# Side-chain replacements in a nanobody against a YcfA family protein

The target was a YcfA family protein from Cyanophyceae: MKSISGKNFCKILERKGWILKRIKGSHHIYQNPQNNRIVSVPVHRNQDLKLGILGVLMKTANISEDELK

The starting nanobody, numbered sequentially along its chain, was: QVQLQESGGGLVQTGGSLRLSCKASGRTSSISIAAWSRQAPGKQREFVASITIKDGRTYYSGSVKGRFTVSRDNAKETVYLQMNDLKPEDSAVYYCAADEEDDEAYGGPSTFYWGRGTQVTVSS

The predicted pose of the binder on its target:
Amino acid sequence: MKSISGKNFCKILERKGWILKRIKGSHHIYQNPQNNRIVSVPVHRNQDLKLGILGVLMKTANISEDELK
Amino acid sequence: QVQLQESGGGLVQTGGSLRLSCKASGRTSSISIAAWSRQAPGKQREFVASITIKDGRTYYSGSVKGRFTVSRDNAKETVYLQMNDLKPEDSAVYYCAADEEDDEAYGGPSTFYWGRGTQVTVSS
Repeated sequence: MKSISGKNFCKILERKGWILKRIKGSHHIYQNPQNNRIVSVPVHRNQDLKLGILGVLMKTANISEDELK
Repeated sequence: QVQLQESGGGLVQTGGSLRLSCKASGRTSSISIAAWSRQAPGKQREFVASITIKDGRTYYSGSVKGRFTVSRDNAKETVYLQMNDLKPEDSAVYYCAADEEDDEAYGGPSTFYWGRGTQVTVSS
């Protein structure tokens, strides 16, 4: 599985309707208004997320590999 | 408890502008975040912009940043979305949302209220 940047992961969340509530340092905090889950995405310019972090974010946000494209 | 009513949608040419309004009524004193989302036919509802009611911080999706501006008028209990340089891909039903933070919101979930939406159509 190829990783993506935190910036691009944020775009996927936004396309799925997650609301950006605040930015704390490098972390962009999103909430899903349907289930009230919160995810914190590390954003470092265009740097790709480490695969472990990407995996945790995908699981928490219920995002599949097909949705990363 | 909170009712939201969007207005200001319509038909506009590519490159044009519109200003949407979202008026809140009911128990509005606990609203902490207001947001705009949009949904085009056959697509999921997507985030557009948000504003923190208390301090006015704003956030934008990458697709609208630099073209759209969210603002508030707390005296009128209204949030606005100024949409400039409109493109056909901006055509959608635009929804206003508000997060009603309860007193125990630190570490707890919040509840979003939604308006009925207003249609924006951008022709080429």

All structures, and all verdicts on whether binding rose, fell or held steady, were computed rather than measured.

## Mutant 1: D99N/S110E/F112Y

Three replacements altered the binder's CDR3 loop. Asp99 had formed a salt bridge with target Lys21, Ser110 had hydrogen-bonded to target Gln31, and Phe112 had rested against target Ile19, Gln31 and Pro33. Predicted binding was greatly reduced, and the starting design remained the current lead. No reliable binding geometry emerged. Losing the charge pair may have contributed, but the replacements could not be judged separately.

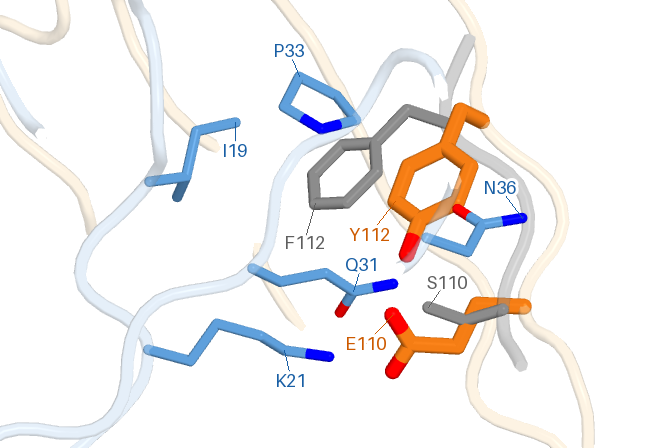
F112Y and S110E overlaid on the earlier pose near target Ile19, Lys21, Gln31 and Pro33, with old side chains gray, new ones orange and target residues blue. These views use one predicted model apiece and draw its polar contacts as dashes; the text goes by what most predictions agree on, which may be fewer bonds.

## Mutant 2: I33Y

Tyrosine replaced Ile33 in the binder's CDR1, which had leaned on target Lys21. The mutant was predicted to bind far more weakly. Yet Tyr33 touched target Ile19 and Lys21 and hydrogen-bonded to the backbone of target Leu20. These added contacts did not explain the loss, although the larger ring may have been difficult to accommodate.

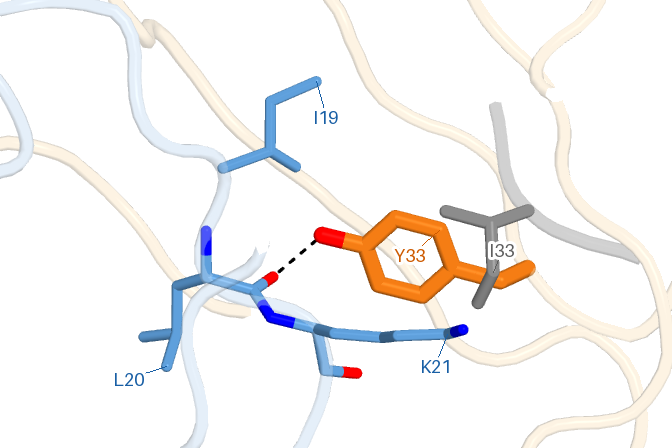
I33Y beside target Ile19, Leu20 and Lys21.

## Mutant 3: S50P/S110G/F112L

Binder Ser50, in CDR2, had hydrogen-bonded to the backbone of target Leu20, while binder Ser110 and Phe112 had met the target around Gln31. The modelled interface deteriorated sharply, leaving no dependable pose. Proline lacks serine's hydroxyl, glycine has no side chain and leucine has no flat ring, so any of them could have removed something useful.

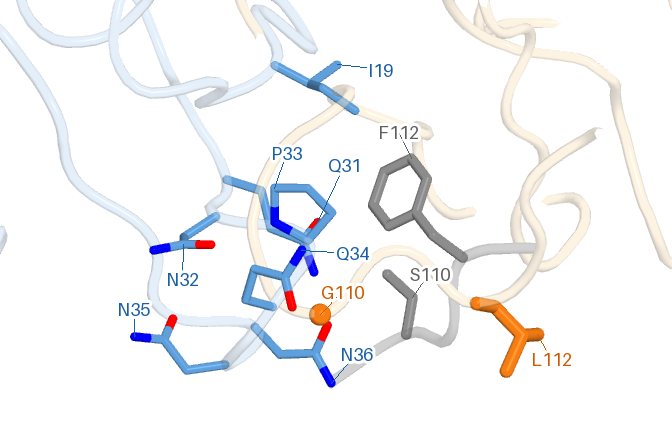
F112L and S110G overlaid on the earlier pose near target Ile19, Gln31, Pro33 and Asn36.

## Mutant 4: A35L/D99V/F112W

This mutant enlarged binder Ala35 (CDR1) and Phe112, both neighbors of target Ile19, and removed the charge of binder Asp99 opposite target Lys21. Together the replacements were predicted to weaken binding severely. The nanobody could not be placed with confidence. Crowding around target Ile19 and the missing salt bridge were both plausible causes.

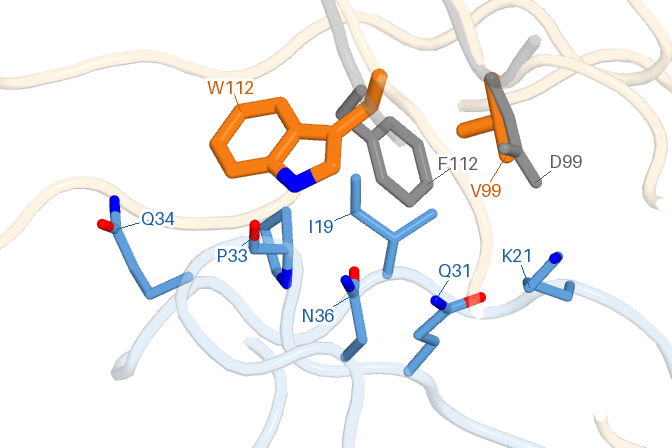
F112W and D99V overlaid on the earlier pose near target Ile19, Lys21, Gln31 and Pro33.

## Mutant 5: S32Y/E100L/T111G

Binder Ser32 in CDR1, and Glu100 and Thr111 in CDR3, had made no consistent contact with the target. Predicted binding was weaker after their replacement. Tyr32 now lay against target Lys21, and the Gly111 backbone hydrogen-bonded to target Asn36. Neither gain accounted for the decline, though glycine may have loosened the loop.

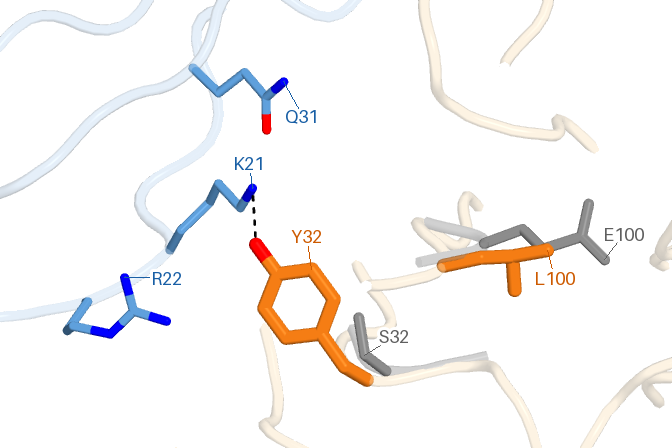
S32Y and E100L with target Lys21, Arg22 and Gln31.

## Mutant 6: G108V

Valine replaced Gly108, a binder CDR3 residue with no lasting target contact. The modelled interface improved, and this mutant became the current lead. Val108 only grazed target Lys21 and Ile38, but binder Glu101 and Tyr106 also engaged the target in this model. Because valine restricts the backbone more than glycine does, it may have helped by settling the loop into a useful shape.

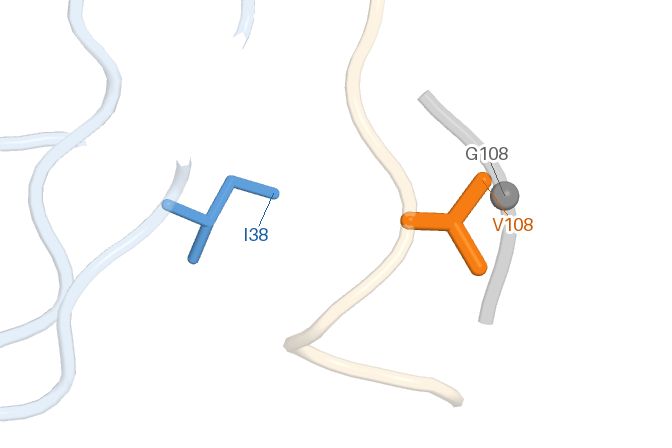
G108V near target Ile38, with the old binder overlaid on the new pose.

## Mutant 7: Y106P

In the current lead's CDR3, Tyr106 had rested against target Arg22, Lys24 and Ile29. Proline in its place reduced predicted binding. Pro106 made no persistent contact, binder Ser110 lost its backbone hydrogen bond to target Gln31, and binder framework residue Trp114 parted from target Ile19. The effect therefore seemed to spread beyond the missing ring.

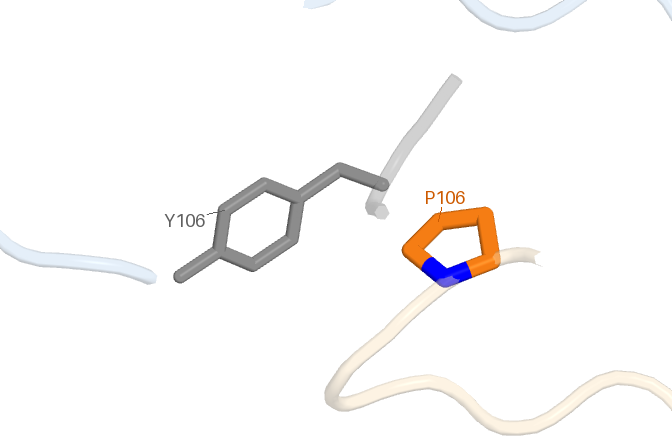
Y106P, with the old binder overlaid on the new pose and no target residue close enough to draw.

## Mutant 8: Y106P/G107L/S110G

Here Y106P came with replacements at binder Gly107, which had brushed target Ile38, and binder Ser110, which had hydrogen-bonded to target Lys21 and Gln31. The mutant was predicted to bind more weakly. Pro106 touched target Arg22 and Leu107 reached target Ile29, while Gly110 kept only a backbone bond to target Gln31. The new packing apparently did not offset what was removed.

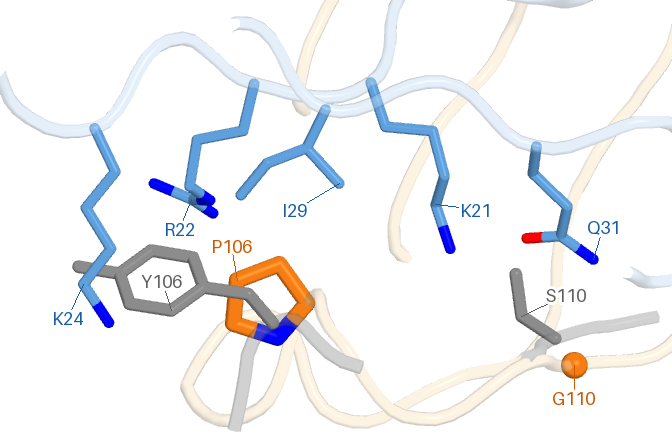
Y106P and S110G with target Lys21, Arg22, Lys24, Ile29 and Gln31.

## Mutant 9: A34V/Y106P/S110G

Y106P and S110G again removed side chains that had contacted target Arg22 and Gln31, respectively. Their companion was valine at binder Ala34, a CDR1 position without a steady target partner. The modelled interface deteriorated. Neither Val34 nor Pro106 held a contact, the Gly110 backbone bonded to target Asn36, and binder Trp114 left target Ile19, suggesting that CDR3 had shifted.

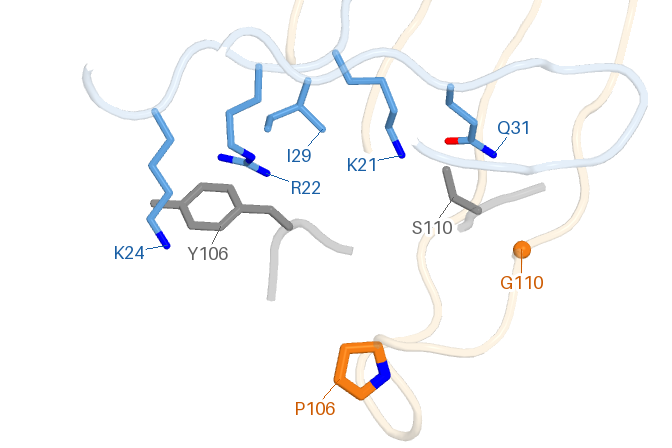
S110G and Y106P near target Lys21, Arg22, Lys24, Ile29 and Gln31.

## Mutant 10: E104D/G107L/S110G

Within the binder's CDR3, Glu104 had lacked a regular contact, Gly107 had skimmed target Ile38, and Ser110 had bonded to target Lys21 and Gln31. Predicted binding was reduced. Asp104 and Leu107 gained no partners, and Gly110 retained just the backbone bond to target Gln31. The missing serine hydroxyl was the simplest explanation, although S110G was never tested alone.

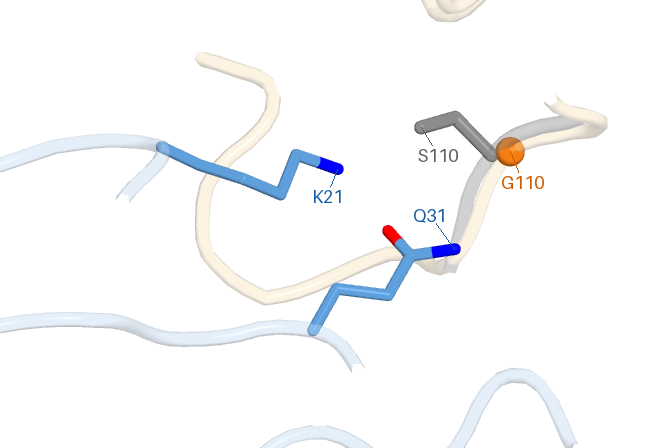
S110G beside target Lys21 and Gln31.

## Mutant 11: S50L/E101D/Y106F

Binder Ser50 had bonded to the backbone of target Leu20, Glu101 had formed a salt bridge with target Arg22, and Tyr106 had touched target Arg22, Lys24 and Ile29. Predicted binding was far weaker, with no trustworthy pose. Exchanging a small polar serine for a bulky leucine was the most drastic step chemically, but the two conservative replacements could not be cleared.

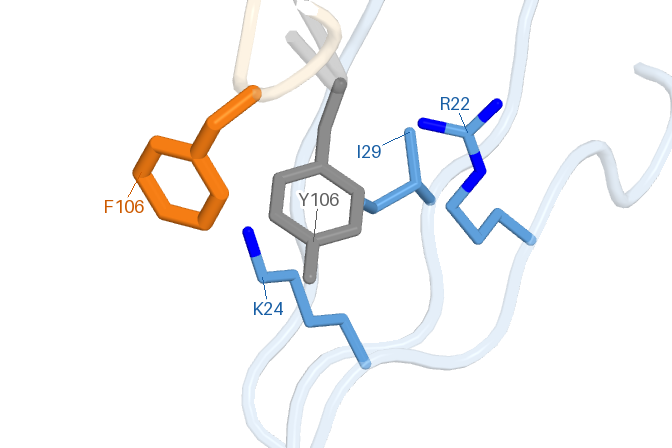
Y106F with target Arg22, Lys24 and Ile29.

## Mutant 12: A35Q/D99A/E101D

Binder Ala35 had sat against target Ile19, while binder Asp99 and Glu101 had paired with target Lys21 and Arg22. The modelled interface deteriorated badly, and no arrangement was convincing. Glutamine may have been too long and polar beside the target isoleucine, and removing or shortening the acidic side chains may have added to the cost.

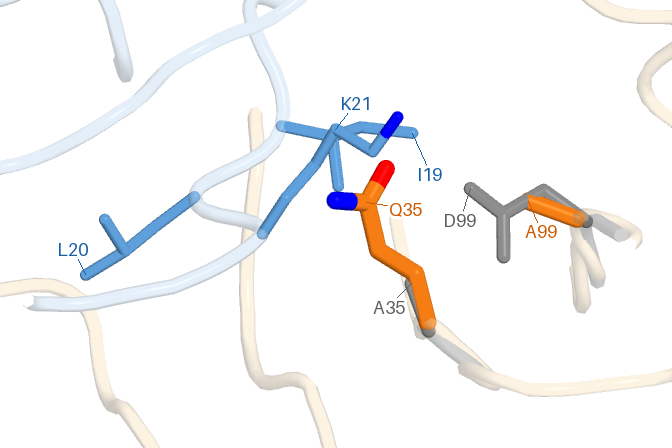
A35Q and D99A overlaid on the earlier pose near target Ile19, Leu20 and Lys21.

## Mutant 13: S32W/Y106D/V108W

Tryptophans replaced binder Ser32, which had no stable contact, and Val108, which had lightly touched target Lys21 and Ile38. Aspartate replaced binder Tyr106 beside target Arg22, Lys24 and Ile29. The mutant was predicted to bind much more weakly, and its placement was uncertain. An acid might have suited those basic neighbors, but any benefit was perhaps overwhelmed by lost packing or tryptophan's bulk.

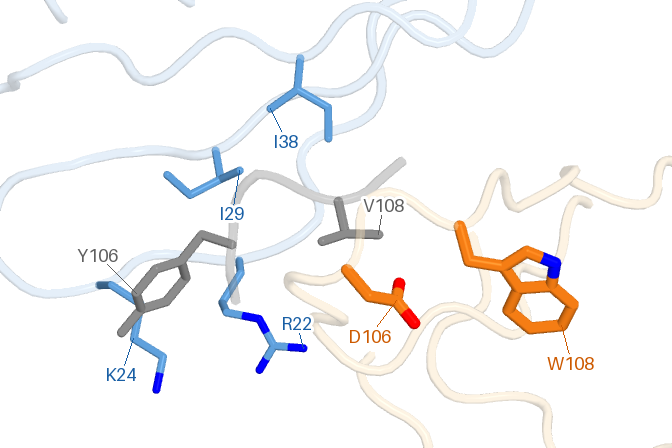
Y106D and V108W overlaid on the earlier pose near target Arg22, Lys24, Ile29 and Ile38.

## Mutant 14: Y106E/G107W/S110L

Binder Tyr106 had lain along target Arg22, Lys24 and Ile29, Gly107 had grazed target Ile38, and Ser110 had bonded to target Lys21 and Gln31. Replacing all three was predicted to weaken binding greatly. No reliable contacts could be read. Leucine cannot make serine's side-chain hydrogen bonds, and tryptophan in place of glycine may have distorted the loop.

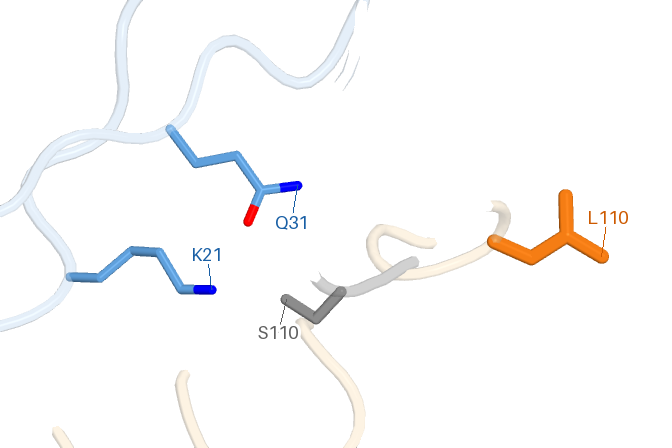
S110L overlaid on the earlier pose near target Lys21 and Gln31.

## Mutant 15: I33L/E101T/Y106P

Binder Ile33 had touched target Lys21, Glu101 had paired with target Arg22, and Tyr106 had contacted target Arg22, Lys24 and Ile29. The mutant was predicted to bind more tightly and became the current lead, retaining G108V.

Leu33 still touched target Lys21, but Thr101 and Pro106 had no steady partners. As in mutant 7, binder Ser110 lost its backbone bond to target Gln31, and binder Trp114 left target Ile19. The contacts did not explain the gain. Since Y106P alone had been unfavorable, I33L, E101T or both presumably outweighed or altered its effect.

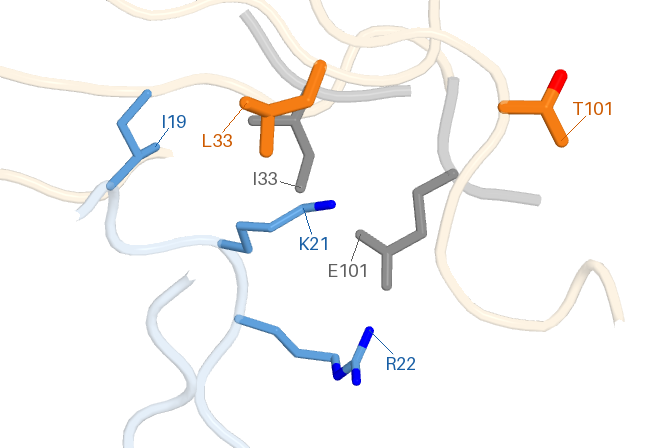
I33L and E101T with target Ile19, Lys21 and Arg22.

## Mutant 16: Y59E/D103Q/S110L

Tyr59, in the binder's CDR2, had stretched along the target strand from Leu20 to Ile23. In CDR3, Asp103 had brushed target Arg22, and Ser110 had bonded to target Gln31 and Asn36. Predicted binding was drastically reduced, and no credible pose remained. Glutamate probably could not cover the strand as a ring did, though S110L may have shared the blame.

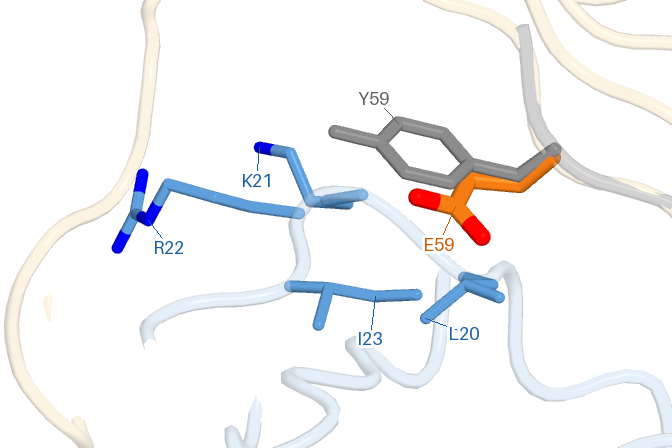
Y59E overlaid on the earlier pose near target Leu20, Lys21, Arg22 and Ile23.

## Mutant 17: S32Y/R57N/E100L

None of binder Ser32, Arg57 (CDR2) or Glu100 had held a consistent target contact. Predicted binding was improved, and all three replacements joined the current lead. Of the new residues, only Tyr32 reached the target, at Lys21. That contact was not a sufficient explanation, because mutant 5 had also carried S32Y/E100L. The difference could have come from R57N, from keeping binder Thr111, or from the replacements adopted in between.

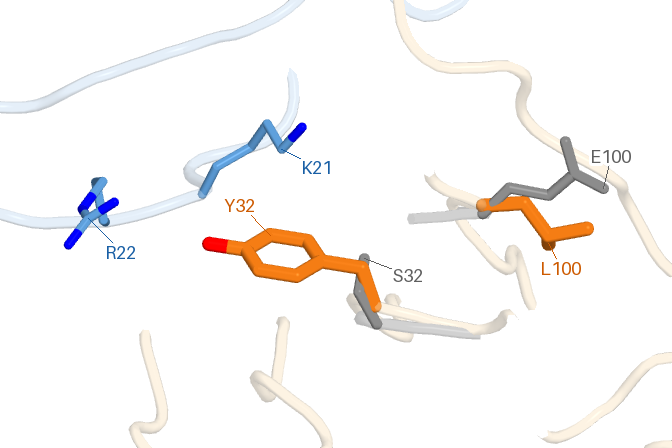
S32Y and E100L beside target Lys21 and Arg22.

## Mutant 18: S50N/T52W/F112L

In the binder's CDR2, Ser50 had bonded to the backbone of target Leu20, and Thr52 had just reached target Lys21. Binder Phe112 had covered target Ile19, Gln31 and Pro33. The modelled interface deteriorated.

Asn50 preserved the hydrogen bond, Trp52 spread over target Leu20 to Arg22 and bonded to the Lys21 backbone, and binder Tyr59 gained target Glu14. However, Leu112 kept only target Pro33, and binder Leu33, Ala35 and Phe47 lost target Lys21, Ile19 and Leu20, respectively. The new contacts seemed to come at the expense of more valuable packing.

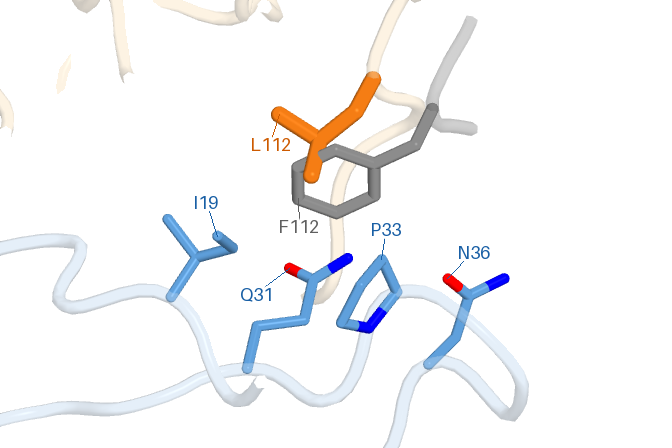
F112L with target Ile19, Gln31, Pro33 and Asn36.

## What the target wants from a binder

The best design was mutant 17, which carried S32Y/I33L/R57N/E100L/E101T/Y106P/G108V and was predicted to bind far more tightly than the starting nanobody.

Its sequence was: QVQLQESGGGLVQTGGSLRLSCKASGRTSSIYLAAWSRQAPGKQREFVASITIKDGNTYYSGSVKGRFTVSRDNAKETVYLQMNDLKPEDSAVYYCAADLTDDEAPGVPSTFYWGRGTQVTVSS

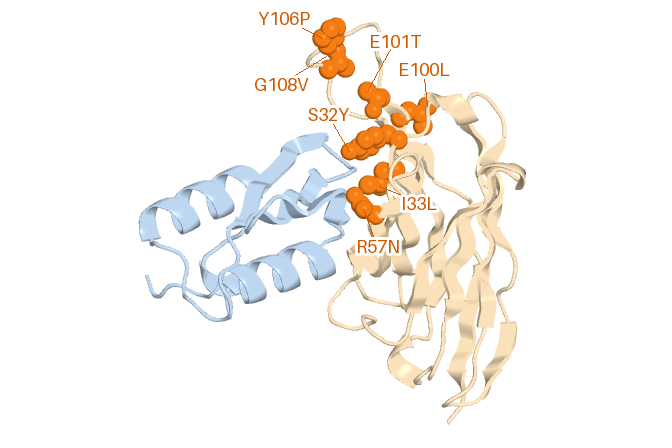
The whole final complex, with the target pale blue, the binder pale orange and side chains that differ from the start as orange spheres.

The predictions favored a binder that covered the target strand from Ile19 to Ile23. Around target Lys21, that meant an acidic Asp99 and an aliphatic residue at binder position 33, joined in the final design by Tyr32. Target Ile19 was met by a small Ala35 and the aromatic Phe112 and Trp114, which also reached target Pro33. Binder Tyr59 laid its ring along the strand, while small polar serines at binder positions 50 and 110 supplied hydrogen bonds. Most of these preferences were inferred from combined replacements. Binder framework residues Gln44 to Phe47 held target Glu14 to Gly17, partly through backbone hydrogen bonds, but were never varied.

The predictions also favored valine over glycine at binder position 108, the only gain traced to a single replacement. They disfavored tyrosine at 33, proline at 106 on its own, and every combination that replaced binder Ala35, Ser50, Tyr59, Asp99, Ser110 or Phe112. Preserving that core while adjusting the surrounding loops fared better than enlarging its side chains to add contacts.